Client: What is the target, and where does the binder sit?

Consultant: It is a DUF4288 domain-containing protein from Bacillota. The binder, a nanobody, sits on a site made of helices, strands and loops, mixing aromatic and charged side chains. All structures and binding changes here are computed by a model, not measured.

Client: Here is the target sequence: MRNKEQELAWQKVIEACIEDVKHHFTDIQQAVEFGWYIQSDNYFVSYIFATDAQLKAAQQSGLTEQINSYHREQLIKRHYPIEGIKDCTFASQEECDREFGGNWYYYFK

And the starting nanobody, numbered sequentially along its chain: QLQLVESGGGLVQAGGSMRLSCAASGTLYVYVMGWHRQAPGKQRELVAKIGYSLPIYDDSVKGRFTISRDNTKNTVYLQMNSLKVEDTAVYYCAAARSVNSSKYYWGQGTQVTVSS

Predicted complex (target, then binder):
Amino acid sequence: MRNKEQELAWQKVIEACIEDVKHHFTDIQQAVEFGWYIQSDNYFVSYIFATDAQLKAAQQSGLTEQINSYHREQLIKRHYPIEGIKDCTFASQEECDREFGGNWYYYFK
Amino acid sequence: QLQLVESGGGLVQAGGSMRLSCAASGTLYVYVMGWHRQAPGKQRELVAKIGYSLPIYDDSVKGRFTISRDNTKNTVYLQMNSLKVEDTAVYYCAAARSVNSSKYYWGQGTQVTVSS
């Protein structure tokens, strides 16, 4: 129980970071986030492009590198615990639709 | 299916260096990549992992080992310096779509033997 307030605070920081990133990078269709915030490092964030082609282009142009750098910068600025500041990942909606029926839980399982 | 092939293992003198490579059959940028090792009679343990660019190391190798990835070449590396006899193990390349994934893609492993 004592960590419930801290769990919510860390989760709120990750959610705010996601909104910062989505606002700054309009090519991102959505984000998928899973976490058990009892531990500050027990989560992940994935930024989703609509298509395989868009994701490939973003990788080739350095956009995914820019998104990852900005993601980590926002966590730092929002005082997320250092041990929990990690890289994001990337995926495409097309791949999830094609291979997992659009179910992000199974995509990342 | 993603296929991973390790190379670069062998025999090395204690205090020496060795570089492992992991070649992938497909694109890596959707995966968290890692190196694990298994010594005789022990469980497989994490050595290092790397998300897009940020590495995380087991305390036993911190400062001596460096993981890196090259997404354009679909390759992951493990530079091992100041090797100790305790580093002797089969080293496995691993990939997962998330840190919480129950599905890992594994290479076949490469033997690293550190002699005193």

Which contacts does it start with?

Consultant: In CDR1, Tyr29 rests on target Leu55 and Gln59. In CDR2, Tyr52, Ser53 and Leu54 hydrogen-bond to target Asp87 through their backbones. In CDR3, Arg97 forms a salt bridge with target Glu95, while Ser98 and Ser101 bond to the target backbone at Phe108 and Lys109.

Client: What does Y29T+R97K+S98M+S101R do?

Consultant: By the model, this variant is far less likely to bind. It has no reliable placement, so its contacts are unknown. Removing the CDR1 ring and lengthening both CDR3 serines could spoil the fit, but no mutation can be singled out. The start remains the parent sequence.

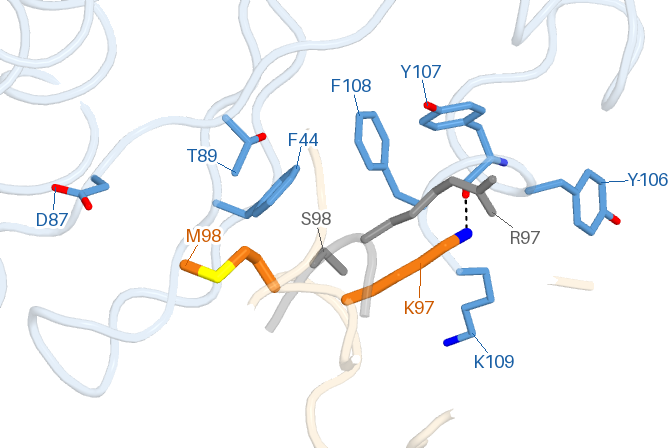
R97K and S98M near target Phe44, Tyr107 and Phe108, with old side chains gray, new ones orange and target residues blue. Only one of the repeated predictions is pictured each time, with dashes for its possible hydrogen bonds; some don't hold up in repeat predictions, and the text doesn't count them.

Client: And Y29F+S53G+I56L+K103R?

Consultant: It is predicted to be about as likely to bind, and is not kept. The nanobody shifts: Phe29 exchanges target Leu55 for Phe90, Gly53 loses the bond to target Asp87, and Tyr52 leaves target Thr64 and Glu65. Leu56 in CDR2 stays unengaged. Arg103 in CDR3 gains a bond to the backbone of target Tyr106, perhaps offsetting the losses.

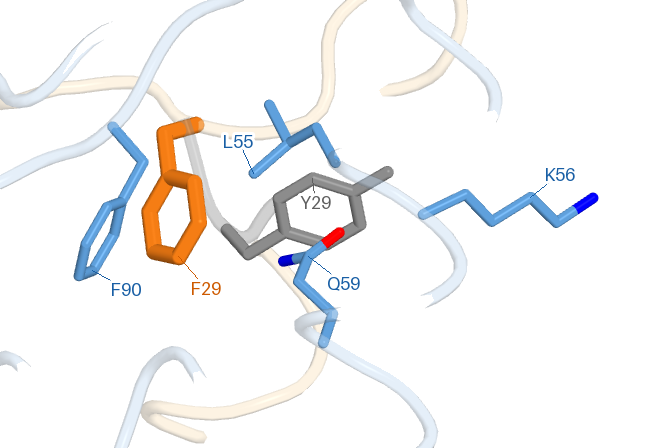
Y29F beside target Leu55, Gln59 and Phe90.

Client: What about S53H in CDR2?

Consultant: The model makes it less likely to bind, so serine stays. Ser53 bonds through its backbone to target Asp87, whereas the histidine variant cannot be placed with confidence. A bulky ring may fit this part of the loop poorly.

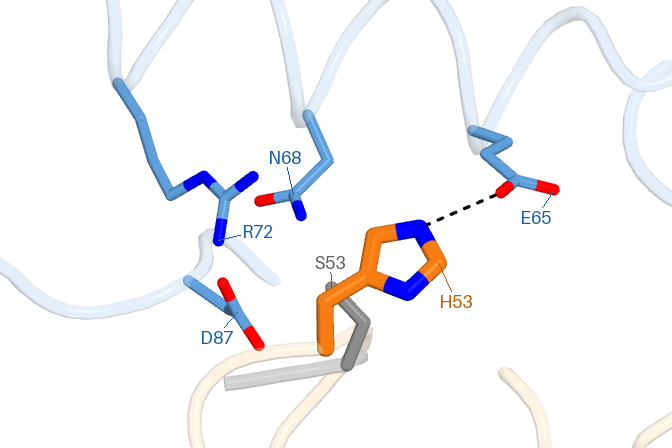
S53H near target Asn68, Arg72 and Asp87.

Client: How does Y52M fare, next door?

Consultant: It is more likely to bind, by the model, and becomes the parent sequence. Met52 gives up tyrosine's hydrogen bond to target Thr64 but still lies against Thr64, Glu65, Asn68, Asp87 and Phe90, with its backbone bond intact. A flexible chain may settle here more easily than a rigid ring, though no added contact explains the gain.

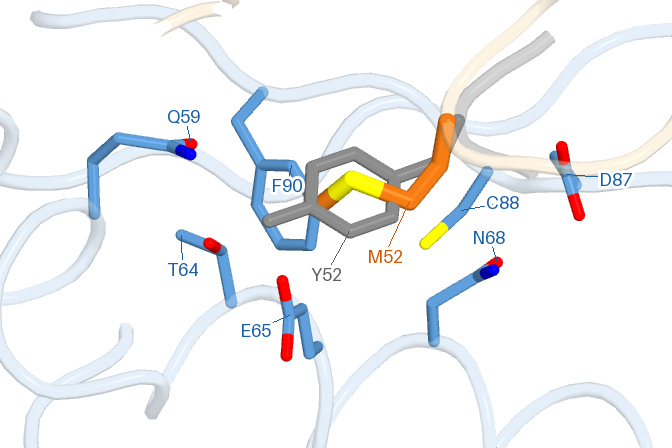
Y52M among target Thr64, Glu65, Asn68, Asp87 and Phe90.

Client: The next step is N100F, in CDR3. What happens?

Consultant: Binding becomes more likely in the model, and the mutation is carried forward. Asn100 only grazes target Asn42 and Phe44, while phenylalanine nestles against Phe34, Gly35, Asn42, Tyr43 and Phe44. Covering this aromatic patch with a nonpolar ring probably accounts for the gain. Nearby, binder Ser101 switches its bond from target Lys109 to Phe108, replacing that of binder Ser98.

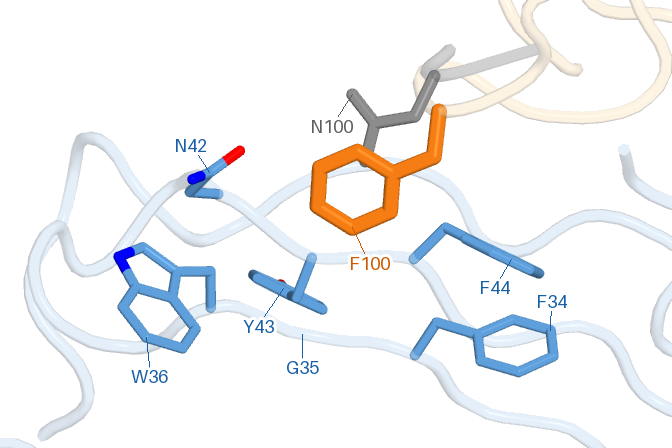
N100F with target Phe34, Asn42, Tyr43 and Phe44.

Client: And V30I in CDR1?

Consultant: The predicted chance of binding is about level, so the parent sequence stands. Valine skims target Leu55, Phe90 and Tyr107, and isoleucine's extra carbon adds only a glancing touch on Glu95.

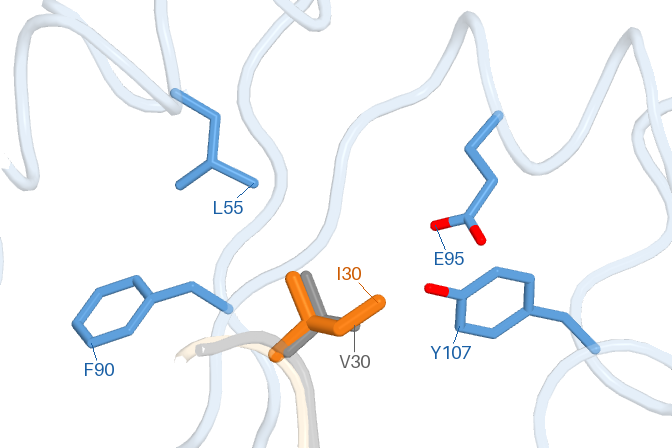
V30I near target Leu55, Phe90, Glu95 and Tyr107.

Client: What comes of L28F+V30I+G51V+I56T?

Consultant: The model finds it more likely to bind, and all four mutations enter the parent sequence. In CDR2, Val51 presses on target Asp87, which glycine hardly reached, and in CDR3 Ser98 regains its bond and packing with target Phe108. Binder positions 28 and 56 make no lasting contact, and 30 stays peripheral. Val51 is a plausible contributor, but this step does not isolate it.

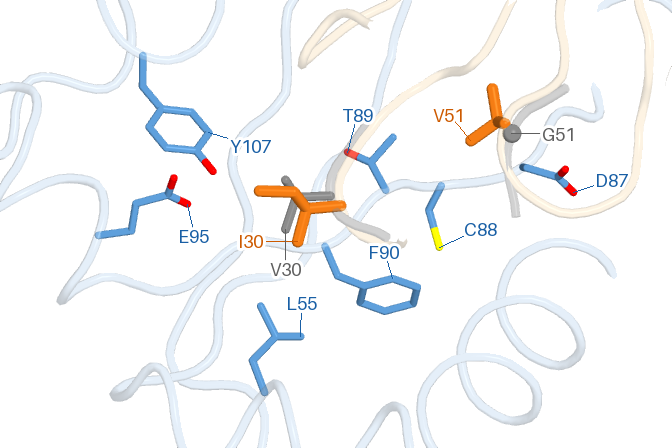
V30I and G51V with target Leu55, Asp87, Phe90 and Tyr107.

Client: How about Y29R+L54I+R97Y+F100H?

Consultant: Predicted binding is much less likely, and the set is dropped. No dependable structure emerges. Tyrosine cannot reproduce Arg97's salt bridge to target Glu95, and histidine offers the aromatic patch a more polar ring. Either could hurt, as could the new charge in CDR1.

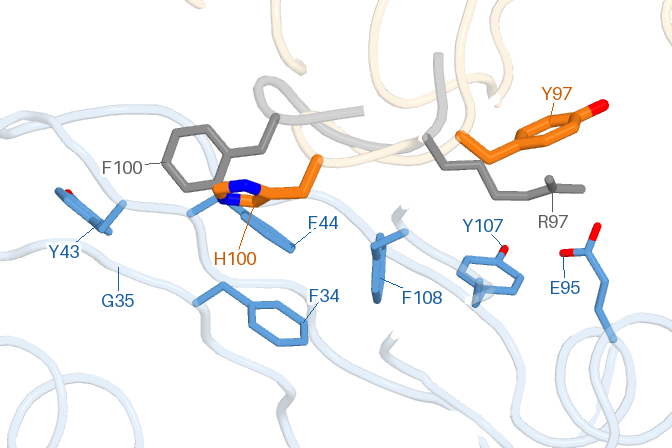
F100H and R97Y, laid onto the parent's pose, near target Phe34, Phe44, Glu95 and Tyr107.

Client: What does S102K do in CDR3?

Consultant: It leaves the nanobody about as likely to bind, by the model, and is not adopted. Both serine and lysine merely brush target Lys109, so this position seems marginal to the interface.

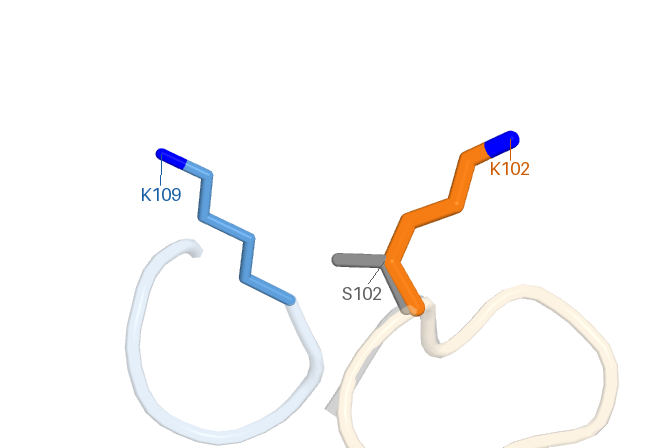
S102K beside target Lys109.

Client: And M52Q in CDR2?

Consultant: The modelled likelihood of binding hardly moves, and methionine stays. Glutamine loses contact with target Glu65 and Phe90 but retains Asn68, Asp87 and the backbone bond. Its similar length and flexibility may be enough.

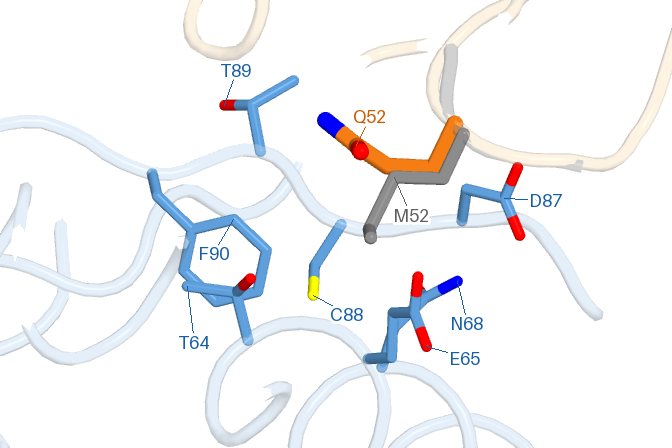
M52Q among target Glu65, Asn68, Asp87 and Phe90.

Client: What is the result of L54D+R97N+F100T+S101Q?

Consultant: This one is far less likely to bind in the model, so the parent sequence is unchanged. Without a trustworthy pose, only chemistry offers clues. Asp54 would put a negative charge beside target Asp87, Asn97 lacks the charge that pairs with target Glu95, and Thr100 has no ring for the aromatic patch. Their effects cannot be separated.

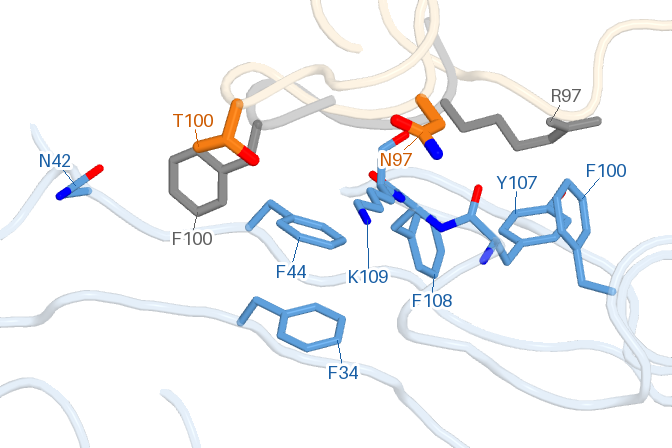
F100T and R97N, laid onto the parent's pose, near target Phe34, Phe44, Tyr107 and Phe108.

Client: What if the step is M52Y?

Consultant: The model rates it much less likely to bind, and Met52 is retained. Tyrosine touches target Lys86 and Asp87, losing methionine's contacts with Glu65, Asn68 and Phe90. The nanobody shifts, gaining some CDR1 contacts, but Tyr29 leaves target Leu55, and Val51 and Ser53 lose their hold on target Asp87. Tyrosine fitted the starting design, so the intervening mutations, perhaps neighbouring Val51, may leave it less room.

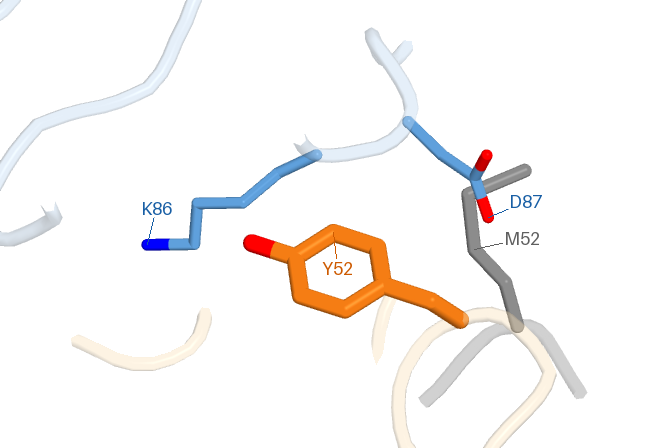
M52Y near target Lys86 and Asp87, with the old binder laid onto the new pose.

Client: And M52R?

Consultant: Binding is far less likely by the model's estimate, so arginine is rejected. The variant has no convincing placement. Its long, charged side chain may be hard to accommodate where methionine meets target Asn68 and Phe90, even with Glu65 nearby.

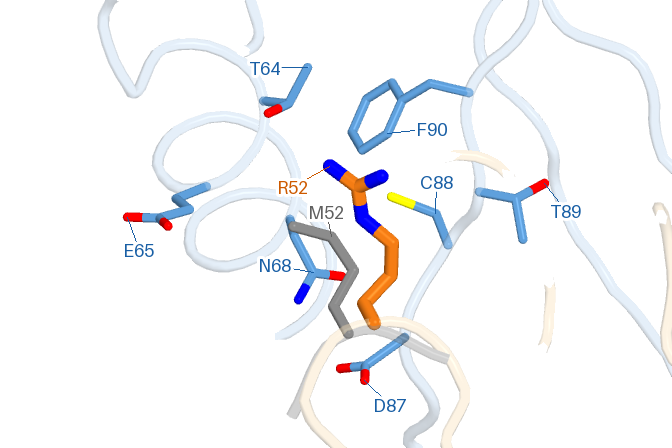
M52R, laid onto the parent's pose, among target Glu65, Asn68, Asp87 and Phe90.

Client: How does S98K fare in CDR3?

Consultant: It is predicted to be far less likely to bind, and serine stays. Lysine preserves serine's contacts with target Phe44 and Phe108, and binder Ser101 gains a bond to target Lys109. However, binder Phe100 comes away from target Phe34, Tyr43 and Phe44. The longer side chain seems to dislodge that ring.

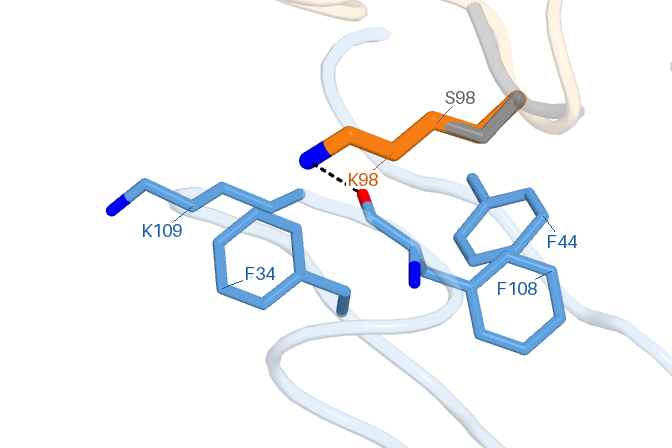
S98K with target Phe34, Phe44, Phe108 and Lys109.

Client: What about L54I in CDR2?

Consultant: The model sees it as roughly equally likely to bind, so leucine remains. Both isomers lie against target Arg72, Lys86 and Asp87 and make the same backbone bond, suggesting that branching matters little here.

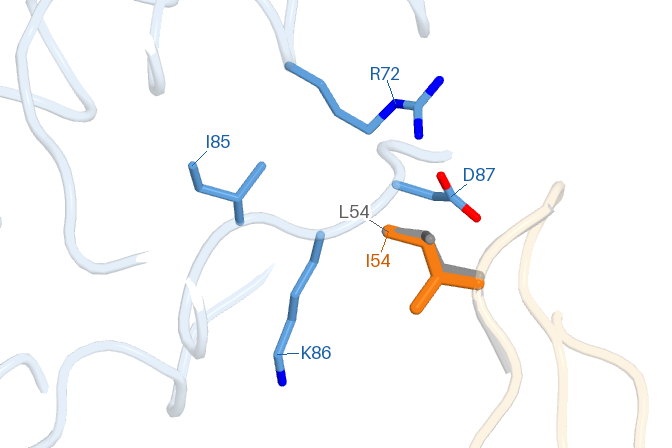
L54I beside target Arg72, Lys86 and Asp87.

Client: And I30V+V51S+M52Y+L54I?

Consultant: Its predicted likelihood of binding is about that of the parent sequence, which stays. Tyr52 now holds methionine's contacts and hydrogen-bonds to target Thr64 and the Glu65 backbone. Ser51 adds a bond to target Asp87, Val30 and Ile54 change little, and Ser98 loses its bond to target Phe108. The contrast with M52Y alone suggests that tyrosine needs a small neighbour at 51, although the other two mutations could contribute.

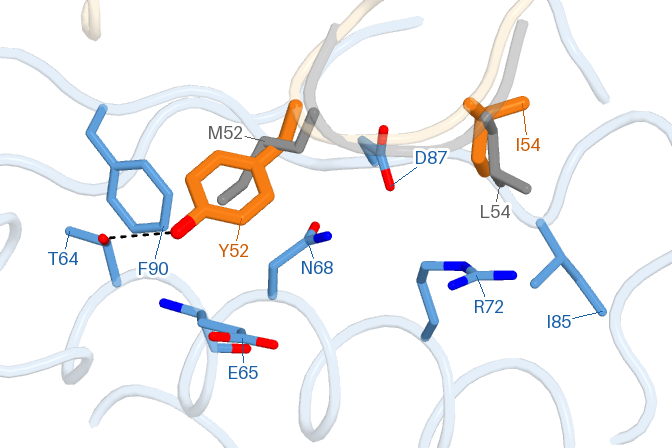
M52Y and L54I with target Thr64, Glu65, Arg72 and Asp87.

Client: What does M52N+L54Y+R97K+F100I do?

Consultant: It makes binding much less likely, by the model, and is not kept. In CDR2, Asn52 bonds to the backbone of target Cys88 but loses Glu65, Asn68 and Phe90, while Tyr54 loses target Arg72. In CDR3, Lys97 keeps the salt bridge but leaves target Phe100 and Phe108, and Ile100 no longer reaches target Asn42 or Tyr43. Thinner packing across both loops probably explains the fall.

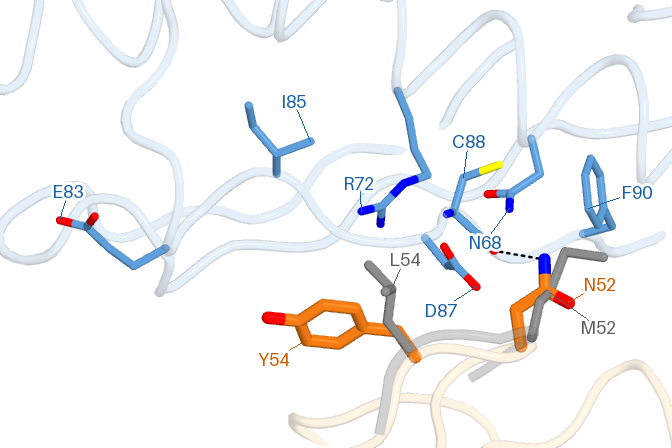
M52N and L54Y near target Asn68, Arg72, Asp87 and Cys88.

Client: Which design is best overall?

Consultant: The one carrying L28F+V30I+G51V+Y52M+I56T+N100F. By the model, it is far more likely to bind than the start, and its interface is confidently predicted.

Its sequence is: QLQLVESGGGLVQAGGSMRLSCAASGTFYIYVMGWHRQAPGKQRELVAKIVMSLPTYDDSVKGRFTISRDNTKNTVYLQMNSLKVEDTAVYYCAAARSVFSSKYYWGQGTQVTVSS

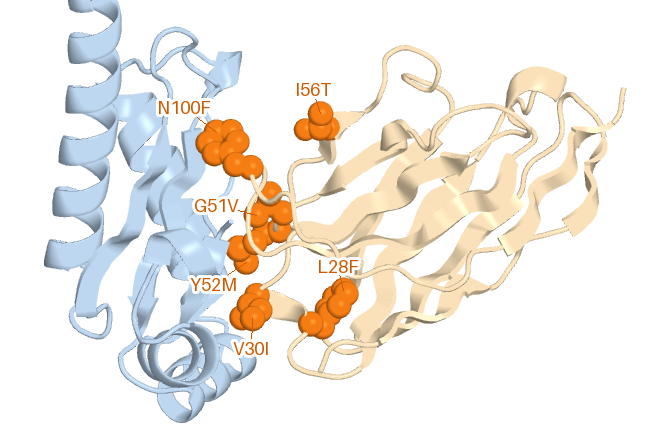
The whole final complex, with the target pale blue, the binder pale orange and side chains that differ from the start as orange spheres.

Client: So what does this target want from a binder?

Consultant: The predictions favor a CDR2 whose backbone at 52 to 54 bonds to target Asp87. Position 52 suits a flexible, uncharged side chain, methionine or glutamine, with serine at 53 and leucine or isoleucine at 54. In CDR3, they favor phenylalanine at 100 over target Phe34, Tyr43 and Phe44, and a small serine at 98. Arg97 supplies both a charge for target Glu95 and packing on nearby aromatics, and CDR1's Tyr29 covers target Leu55 and Gln59, though neither is varied alone.

The predictions argue against arginine at 52, tyrosine there alongside Val51, histidine at 53, lysine at 98, and combinations that replace both Arg97 and Phe100 of the binder.